# Redesigning a nanobody against a Deefgea BTB domain-containing protein

The target is a BTB domain-containing protein from Deefgea.

Target sequence: MAEIKLKRTTWRGAILLEGTEPLMVKVSQASENQLELTSPNALPLDVVMRFYLDVLDASRKNHEYIPMKVKVAESVLVASAHVFRSKLKITQIDEKPLAMLKTALDALN

Starting nanobody, numbered sequentially along the chain: EVQLVESGGGLVQPGGSLRLSCAASGRLSNIFAFGWFRQAPGQEREFVALIFVSSGLQDYSDSAKGRFTISRDNAKNTVYLQMNSLKPEDTGVYFCAAFGAGPTPKTYWGQGTQVTVSS

In silico complex, binder last:
Amino acid sequence: MAEIKLKRTTWRGAILLEGTEPLMVKVSQASENQLELTSPNALPLDVVMRFYLDVLDASRKNHEYIPMKVKVAESVLVASAHVFRSKLKITQIDEKPLAMLKTALDALN
Amino acid sequence: EVQLVESGGGLVQPGGSLRLSCAASGRLSNIFAFGWFRQAPGQEREFVALIFVSSGLQDYSDSAKGRFTISRDNAKNTVYLQMNSLKPEDTGVYFCAAFGAGPTPKTYWGQGTQVTVSS
């Protein structure tokens, strides 16, 4: 199995939880199959959630959102910062969104 | 400031179809997506469908996929939900939502339109 290296980002995203309005989060690191994010609230473990990654389009003027499904693999409270830091696995991402994600990751350099 | 007005709800027999409309007005420049949510009595509001403004990508709940289609008319600033093969469990109030990006993200909701599927 090949490890995919996480890249640091300043991206944001939205988590869509069943029965609630979207939760806006900050994405600190990302790869083709993993995300690390911070949120003001705890996220449920082992629950598949819809996630929309907020990136800039080619013009760098408009936000584009990359849809995917994710699951929290681990989550810790960072008490000094009063936020939760969570590592998420991307459990489902369609072909076009995946191409968009790869392009956005490549642009981080 | 965004205002959303839903219409097109009604009473329909199982297997029937309805088309919901959501007219959006106000400052739409920061809206990145529109969606449909529904709520049955005594239940939490649940996701039905979403369409992204820039890419046109669509996303659906498992229960909606294959039966419902979200679409958008940019010229009219109107979002539609075509609902086919309706079932009694689709009964509920359907809400249009608009998701605003920017420094202070905000979700805007319409007042809802009732859909009742019964024999």

Every structure and outcome here is a computer prediction, and none has been measured.

## Trial 1: F52W

Binder F52, in CDR2, packs against target Y52 and Y65. Replacing it with tryptophan is expected to reduce affinity sharply relative to the starting design, our first incumbent. The variant has no reliable bound pose, so its contacts cannot be read. The larger indole probably does not fit the space beside the two tyrosines.

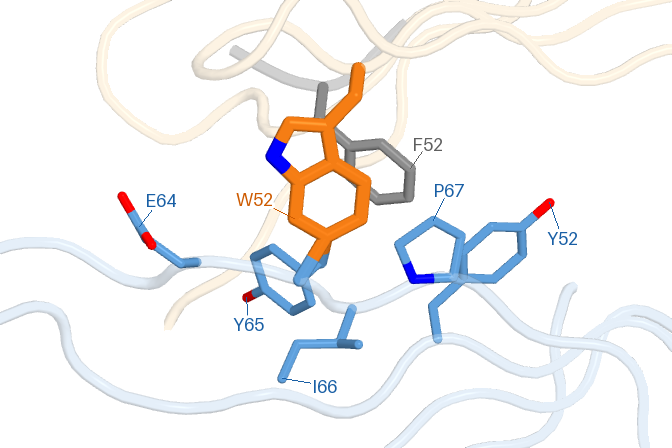
F52W near target Y52, Y65 and P67, with the old side chain gray, the new one orange and target residues blue. Here and below, any dashes link polar atoms that lie close in one sampled model; the text goes by what most predictions agree on, which may be fewer bonds.

## Trial 2: D59V

Binder D59, also in CDR2, forms a salt bridge with target R50 and a hydrogen bond to target Y52. With valine here, predicted affinity falls steeply, and the complex cannot be modelled with confidence. Valine can make neither interaction, which likely leaves the arginine without a compensating charge.

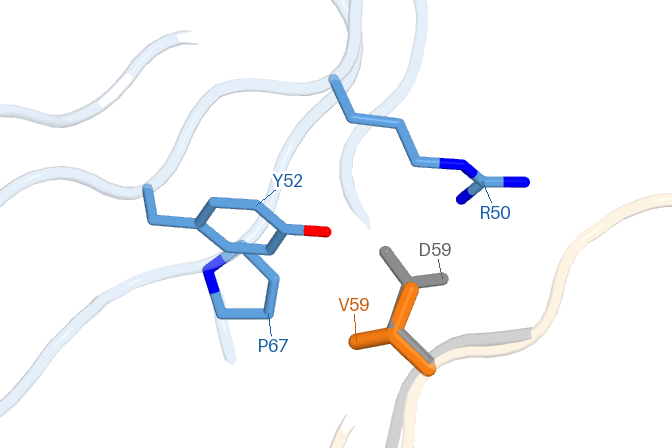
D59V laid onto the earlier pose, with target R50, Y52 and P67.

## Trial 3: S54Q

The binder's CDR2 residue S54 only grazes target H63. Lengthening it to glutamine is expected to leave affinity about the same. Q54 brushes target N62 and H63 without settling against either. A polar side chain at the rim probably stays mostly in water and contributes little.

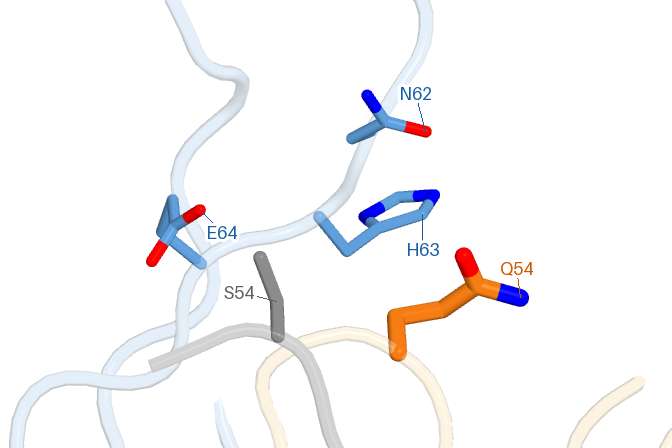
S54Q beside target N62, H63 and E64.

## Trial 4: D59F/G102E/P105E

This trial changes binder D59, the partner of target R50 and Y52, along with two CDR3 residues. G102 hydrogen-bonds to target R12 through its backbone, and P105 rests on target M24. A large loss of affinity is predicted, and no dependable pose emerges.

Losing the aspartate could be enough, as trial 2 suggests, but the changes cannot be separated. Glutamate may also sit poorly against a methionine, or restrict the loop where glycine allows freedom.

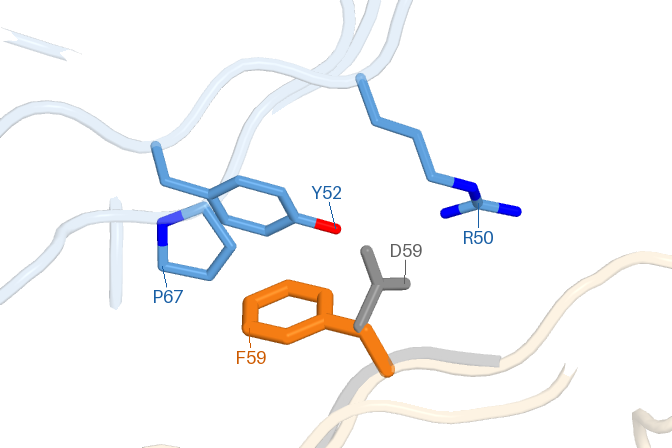
D59F laid onto the earlier pose, with target R50, Y52 and P67.

## Trial 5: F32Y/F52Y/P103S

Binder F32, in CDR1, packs against target Y65, while binder F52 contacts both target Y52 and Y65. P103, in CDR3, lightly touches target R12. Together, the three changes are expected to reduce affinity greatly, and the binder's placement becomes uncertain.

Each tyrosine adds a hydroxyl that needs room and a hydrogen-bond partner, and a snug aromatic cluster may offer neither. That would agree with F52W, although no single change can be blamed here.

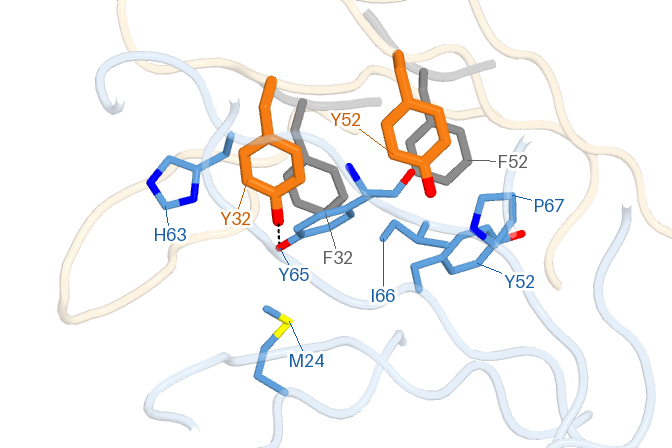
F32Y and F52Y among target M24, Y52, Y65 and P67.

## Trial 6: F99I

Binder F99, in CDR3, lies against target P22. Isoleucine makes no appreciable difference to expected affinity, so the starting design remains the incumbent. I99 keeps the proline contact, while binder F32 gains packing on target A14 and binder T107 on target P22. An aromatic ring appears unnecessary at position 99.

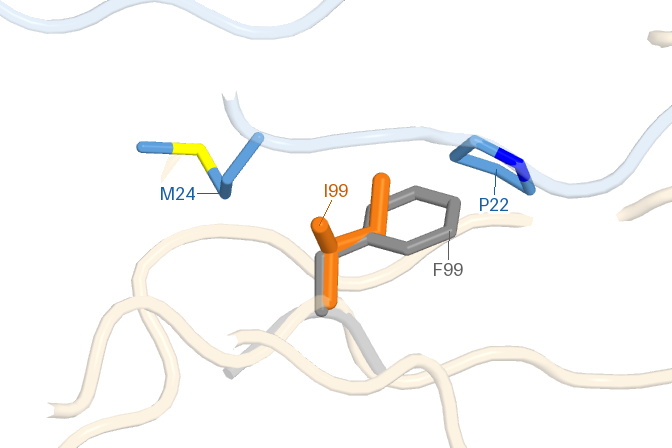
F99I near target P22 and M24, with the old binder laid onto the new pose.

## Trial 7: F99L

The same binder F99, packed against target P22, now becomes leucine. This change is expected to enhance affinity, and the variant becomes the incumbent. L99 still packs on P22, so the contacts alone do not explain the gain. Leucine branches farther from the backbone than isoleucine and is smaller than phenylalanine, which may give it a more comfortable fit than either.

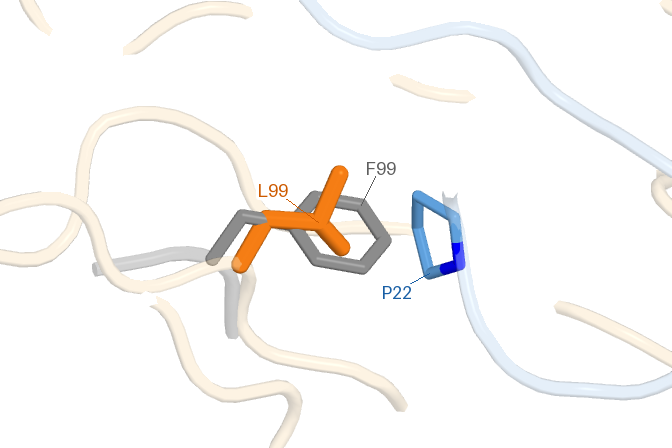
F99L against target P22.

## Trial 8: P103G

In the incumbent, binder P103 has no persistent contact with the target. Predicted affinity is essentially unchanged with glycine, and the change is not kept. G103 only skims target R12. The proline's rigidity seems to matter little at this point in the loop.

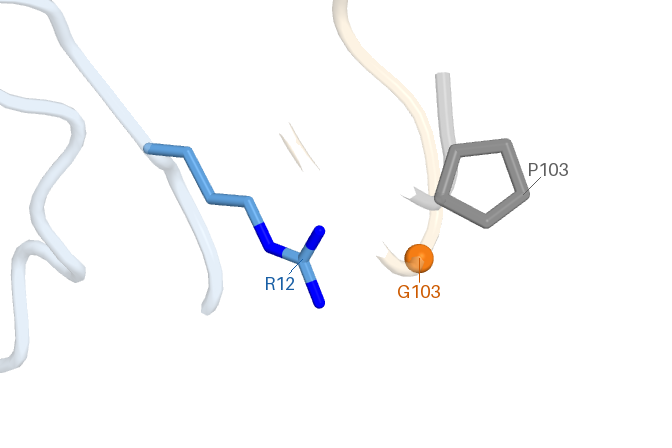
P103G near target R12.

## Trial 9: D59L

Binder D59 still pairs with target R50, and it both hydrogen-bonds to and packs against target Y52. Leucine is expected to reduce affinity severely, and the variant has no trustworthy pose. Because leucine resembles aspartate in size and branching, the likely problem is the missing carboxylate. The valine and phenylalanine variants fit the same explanation.

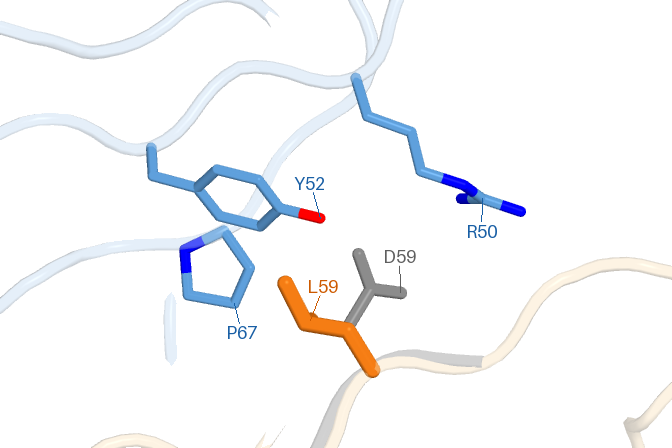
D59L laid onto the earlier pose, with target R50, Y52 and P67.

## Trial 10: A101M

Binder A101, in CDR3, makes no steady contact with the target. Methionine here is expected to enhance affinity, giving a new incumbent, F99L/A101M.

M101 packs against target R12, G13 and M24 and makes a backbone hydrogen bond to R12. Binder L99 also gains contact with target M24. The long, flexible, nonpolar side chain probably covers strand surface that alanine cannot reach. Glycine in a target strand can leave room for just such a group.

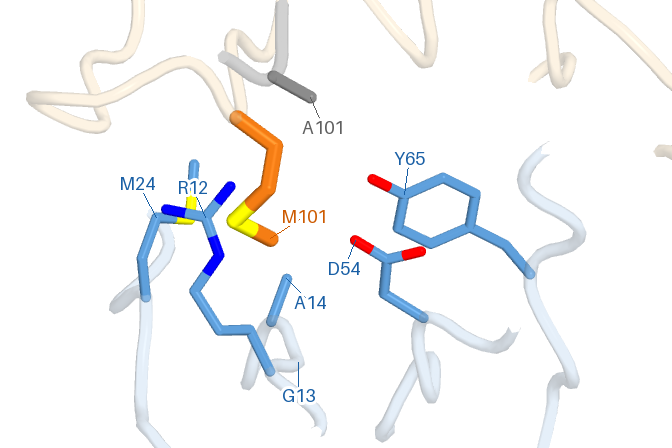
A101M with target R12, G13, A14, M24 and Y65.

## Trial 11: P105A/K106H/T107A

Further along CDR3, binder P105 packs on target M24, K106 grazes that same residue, and T107 packs on target P22. Higher affinity is predicted for this combination, so all three changes join the incumbent.

A105 contacts both target P22 and M24, A107 stays on P22, and H106 lightly touches target E21 and P22. Elsewhere, binder F32, F37 and F52 gain packing on target Y52, L16 and P67, respectively. Binder E44 and F47 lose their contacts with target G19 and L16, and D59 loses its hydrogen bond to target Y52.

Smaller side chains may let the loop settle closer and shift the whole binder slightly, but the credit belongs to the set. The result also suggests that D59's salt bridge matters more than its hydrogen bond.

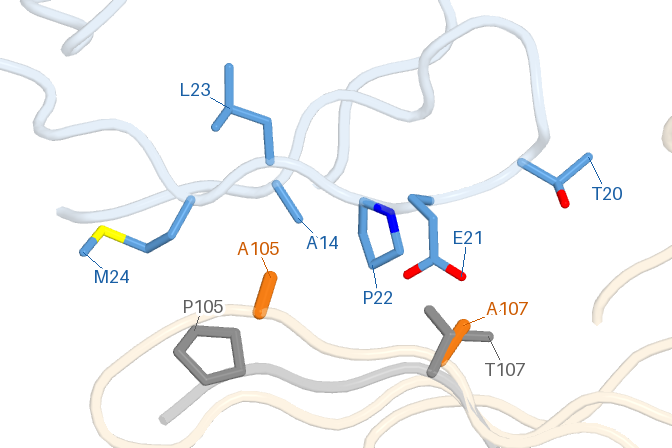
P105A and T107A near target E21, P22 and M24, with the old binder laid onto the new pose.

## Trial 12: S55W/G102Q/P103E

Binder S55, in CDR2, just reaches target K96. In CDR3, G102 makes its backbone hydrogen bond to target R12, and P103 brushes target R12 and M24. These changes are expected to reduce affinity substantially.

W55 packs against target E64, K96 and M100, Q102 keeps the backbone bond, and E103 only grazes target M24. Binder D59 regains its bond to target Y52. However, binder M101 trades target R12 for D54, and binder F37 loses target L16. The added bulk may disturb the established fit, though the cause cannot be assigned to one change.

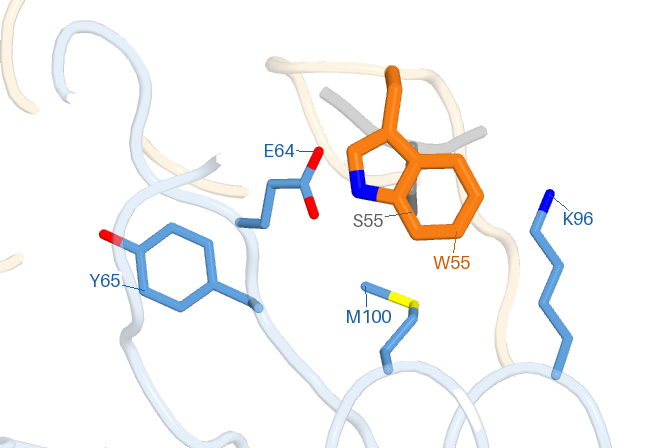
S55W with target E64, Y65, K96 and M100.

## Trial 13: L57T

Binder L57, in CDR2, packs against target P67 on a strand and target K96 and M100 on a helix. Expected affinity drops steeply with threonine.

T57 loses that packing and merely brushes target Y65. Binder F32, F52 and M101 also lose contact with target Y52, P67 and G13, respectively. Renewed contacts from binder F47 and D59 do not compensate. Threonine is probably too short and polar to bridge the strand and helix.

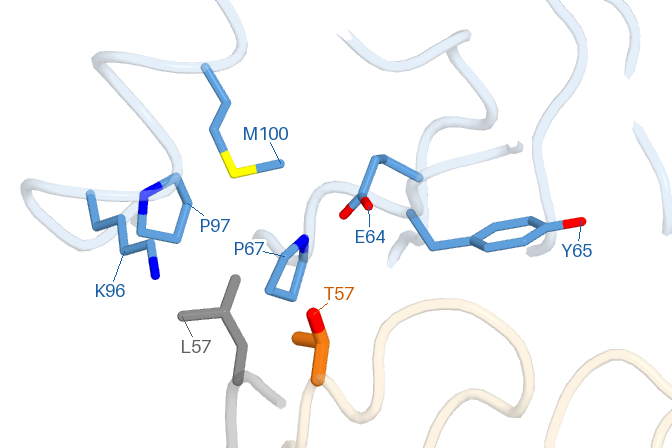
L57T with target Y65, P67, K96 and M100.

## Trial 14: S55K

Binder S55, which barely reaches target K96, now changes alone. Lysine is expected to reduce affinity, so the incumbent stands.

K55 packs against target E64 and forms a salt bridge with it, and binder D59 recovers its bond to target Y52. These contacts do not explain the loss. An exposed salt bridge may repay little of the cost of desolvating and ordering a long side chain. As in trial 12, more contact at position 55 does not translate into better predicted binding.

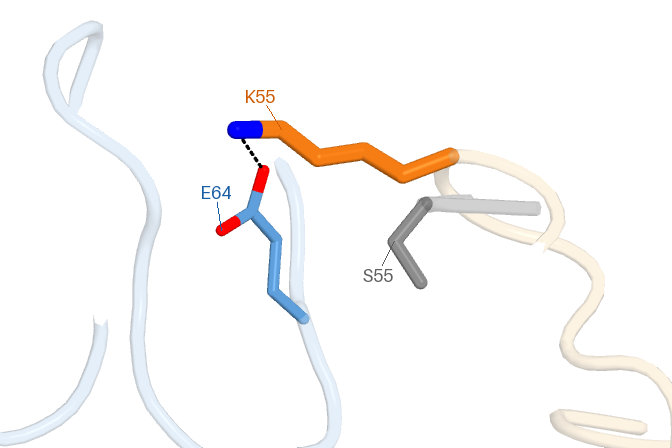
S55K beside target E64.

## Trial 15: M101E

In the incumbent, binder M101 packs across target R12, G13, A14, M24 and Y65. With glutamate in its place, a large reduction in affinity is expected.

E101 forms a salt bridge with target R12 and a hydrogen bond to target Y65, but it also sits near the negative charge of target D54. Neighboring contacts rearrange, with binder F32 moving from target Y52 toward A14 and M24. Lost nonpolar packing and charge repulsion probably outweigh the new bonds. Together with trial 10, this suggests that the site favors a side chain that is both long and hydrophobic.

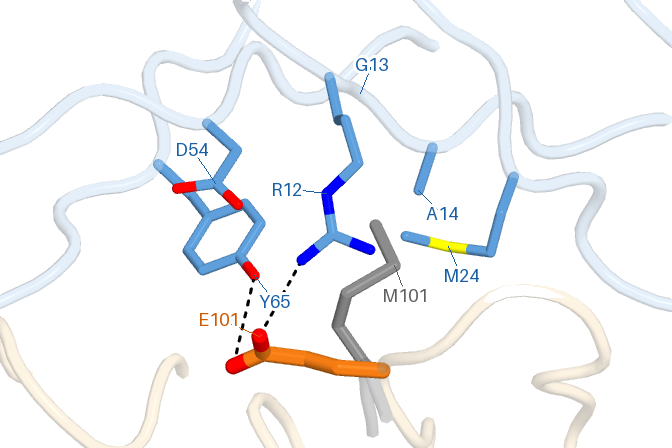
M101E with target R12, M24, D54 and Y65.

## Trial 16: F32V

Binder F32 now packs against both target Y52 and Y65. Shrinking it to valine is expected to reduce affinity.

V32 keeps only the Y65 contact. Binder F52 loses target P67, and binder M101 loses target R12 and G13, while F47 and D59 pick up contacts. The phenyl ring probably fills space that valine cannot and helps hold the neighboring loops in position.

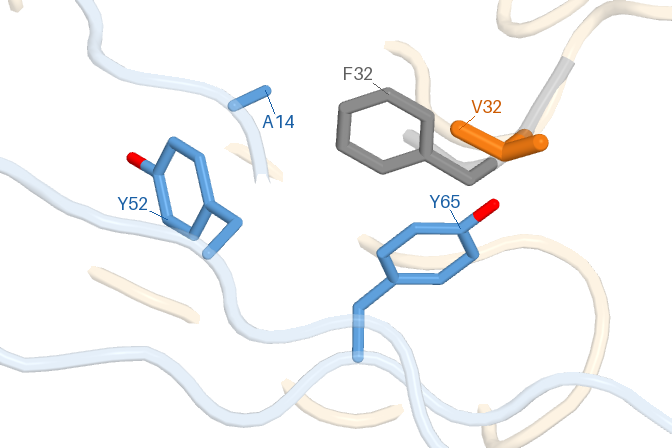
F32V near target A14, Y52 and Y65.

## The final design

The best design overall is the incumbent from trial 11, F99L/A101M/P105A/K106H/T107A, with all its changes in CDR3. Its interface is modelled with confidence, and its expected affinity is far higher than that of the starting design.

Final sequence: EVQLVESGGGLVQPGGSLRLSCAASGRLSNIFAFGWFRQAPGQEREFVALIFVSSGLQDYSDSAKGRFTISRDNAKNTVYLQMNSLKPEDTGVYFCAALGMGPTAHAYWGQGTQVTVSS

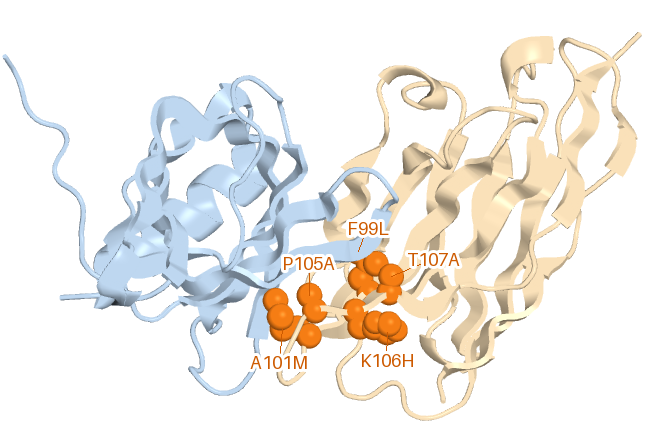
The final complex, with the target pale blue, the binder pale orange and the changed side chains as orange spheres.

## What this target wants from a binder

The predictions favor a hydrophobic core against target Y52, Y65 and P67. Phenylalanine suits binder positions 32 and 52, and leucine at 57 extends the packing to target K96 and M100. Beside this core, they strongly favor aspartate at binder position 59, paired with target R50. Binder L50, F37, F47 and W109, the Y60 backbone, and the salt bridge from binder D62 to target K69 also make contact in the model, but none is varied in these trials.

In CDR3, the predictions favor leucine at 99 and methionine at 101, the latter covering target R12, G13, A14, M24 and Y65. Alanines at 105 and 107 suit the surface around target P22, although they are tested only together and with H106. Glycine at 102 is the cautious choice, since its replacements appear only in combinations with much lower predicted affinity. Binder positions 54 and 103 tolerate the single changes tried.

The predictions argue against hydrophobic replacements at binder position 59, tryptophan at 52, smaller side chains at 32 or 57, a negative charge at 101, and probably long side chains at 55. The added salt bridges at 55 and 101 both come with lower expected affinity, so the favored approach is to preserve the pairing with target R50 and refine the nonpolar fit nearby.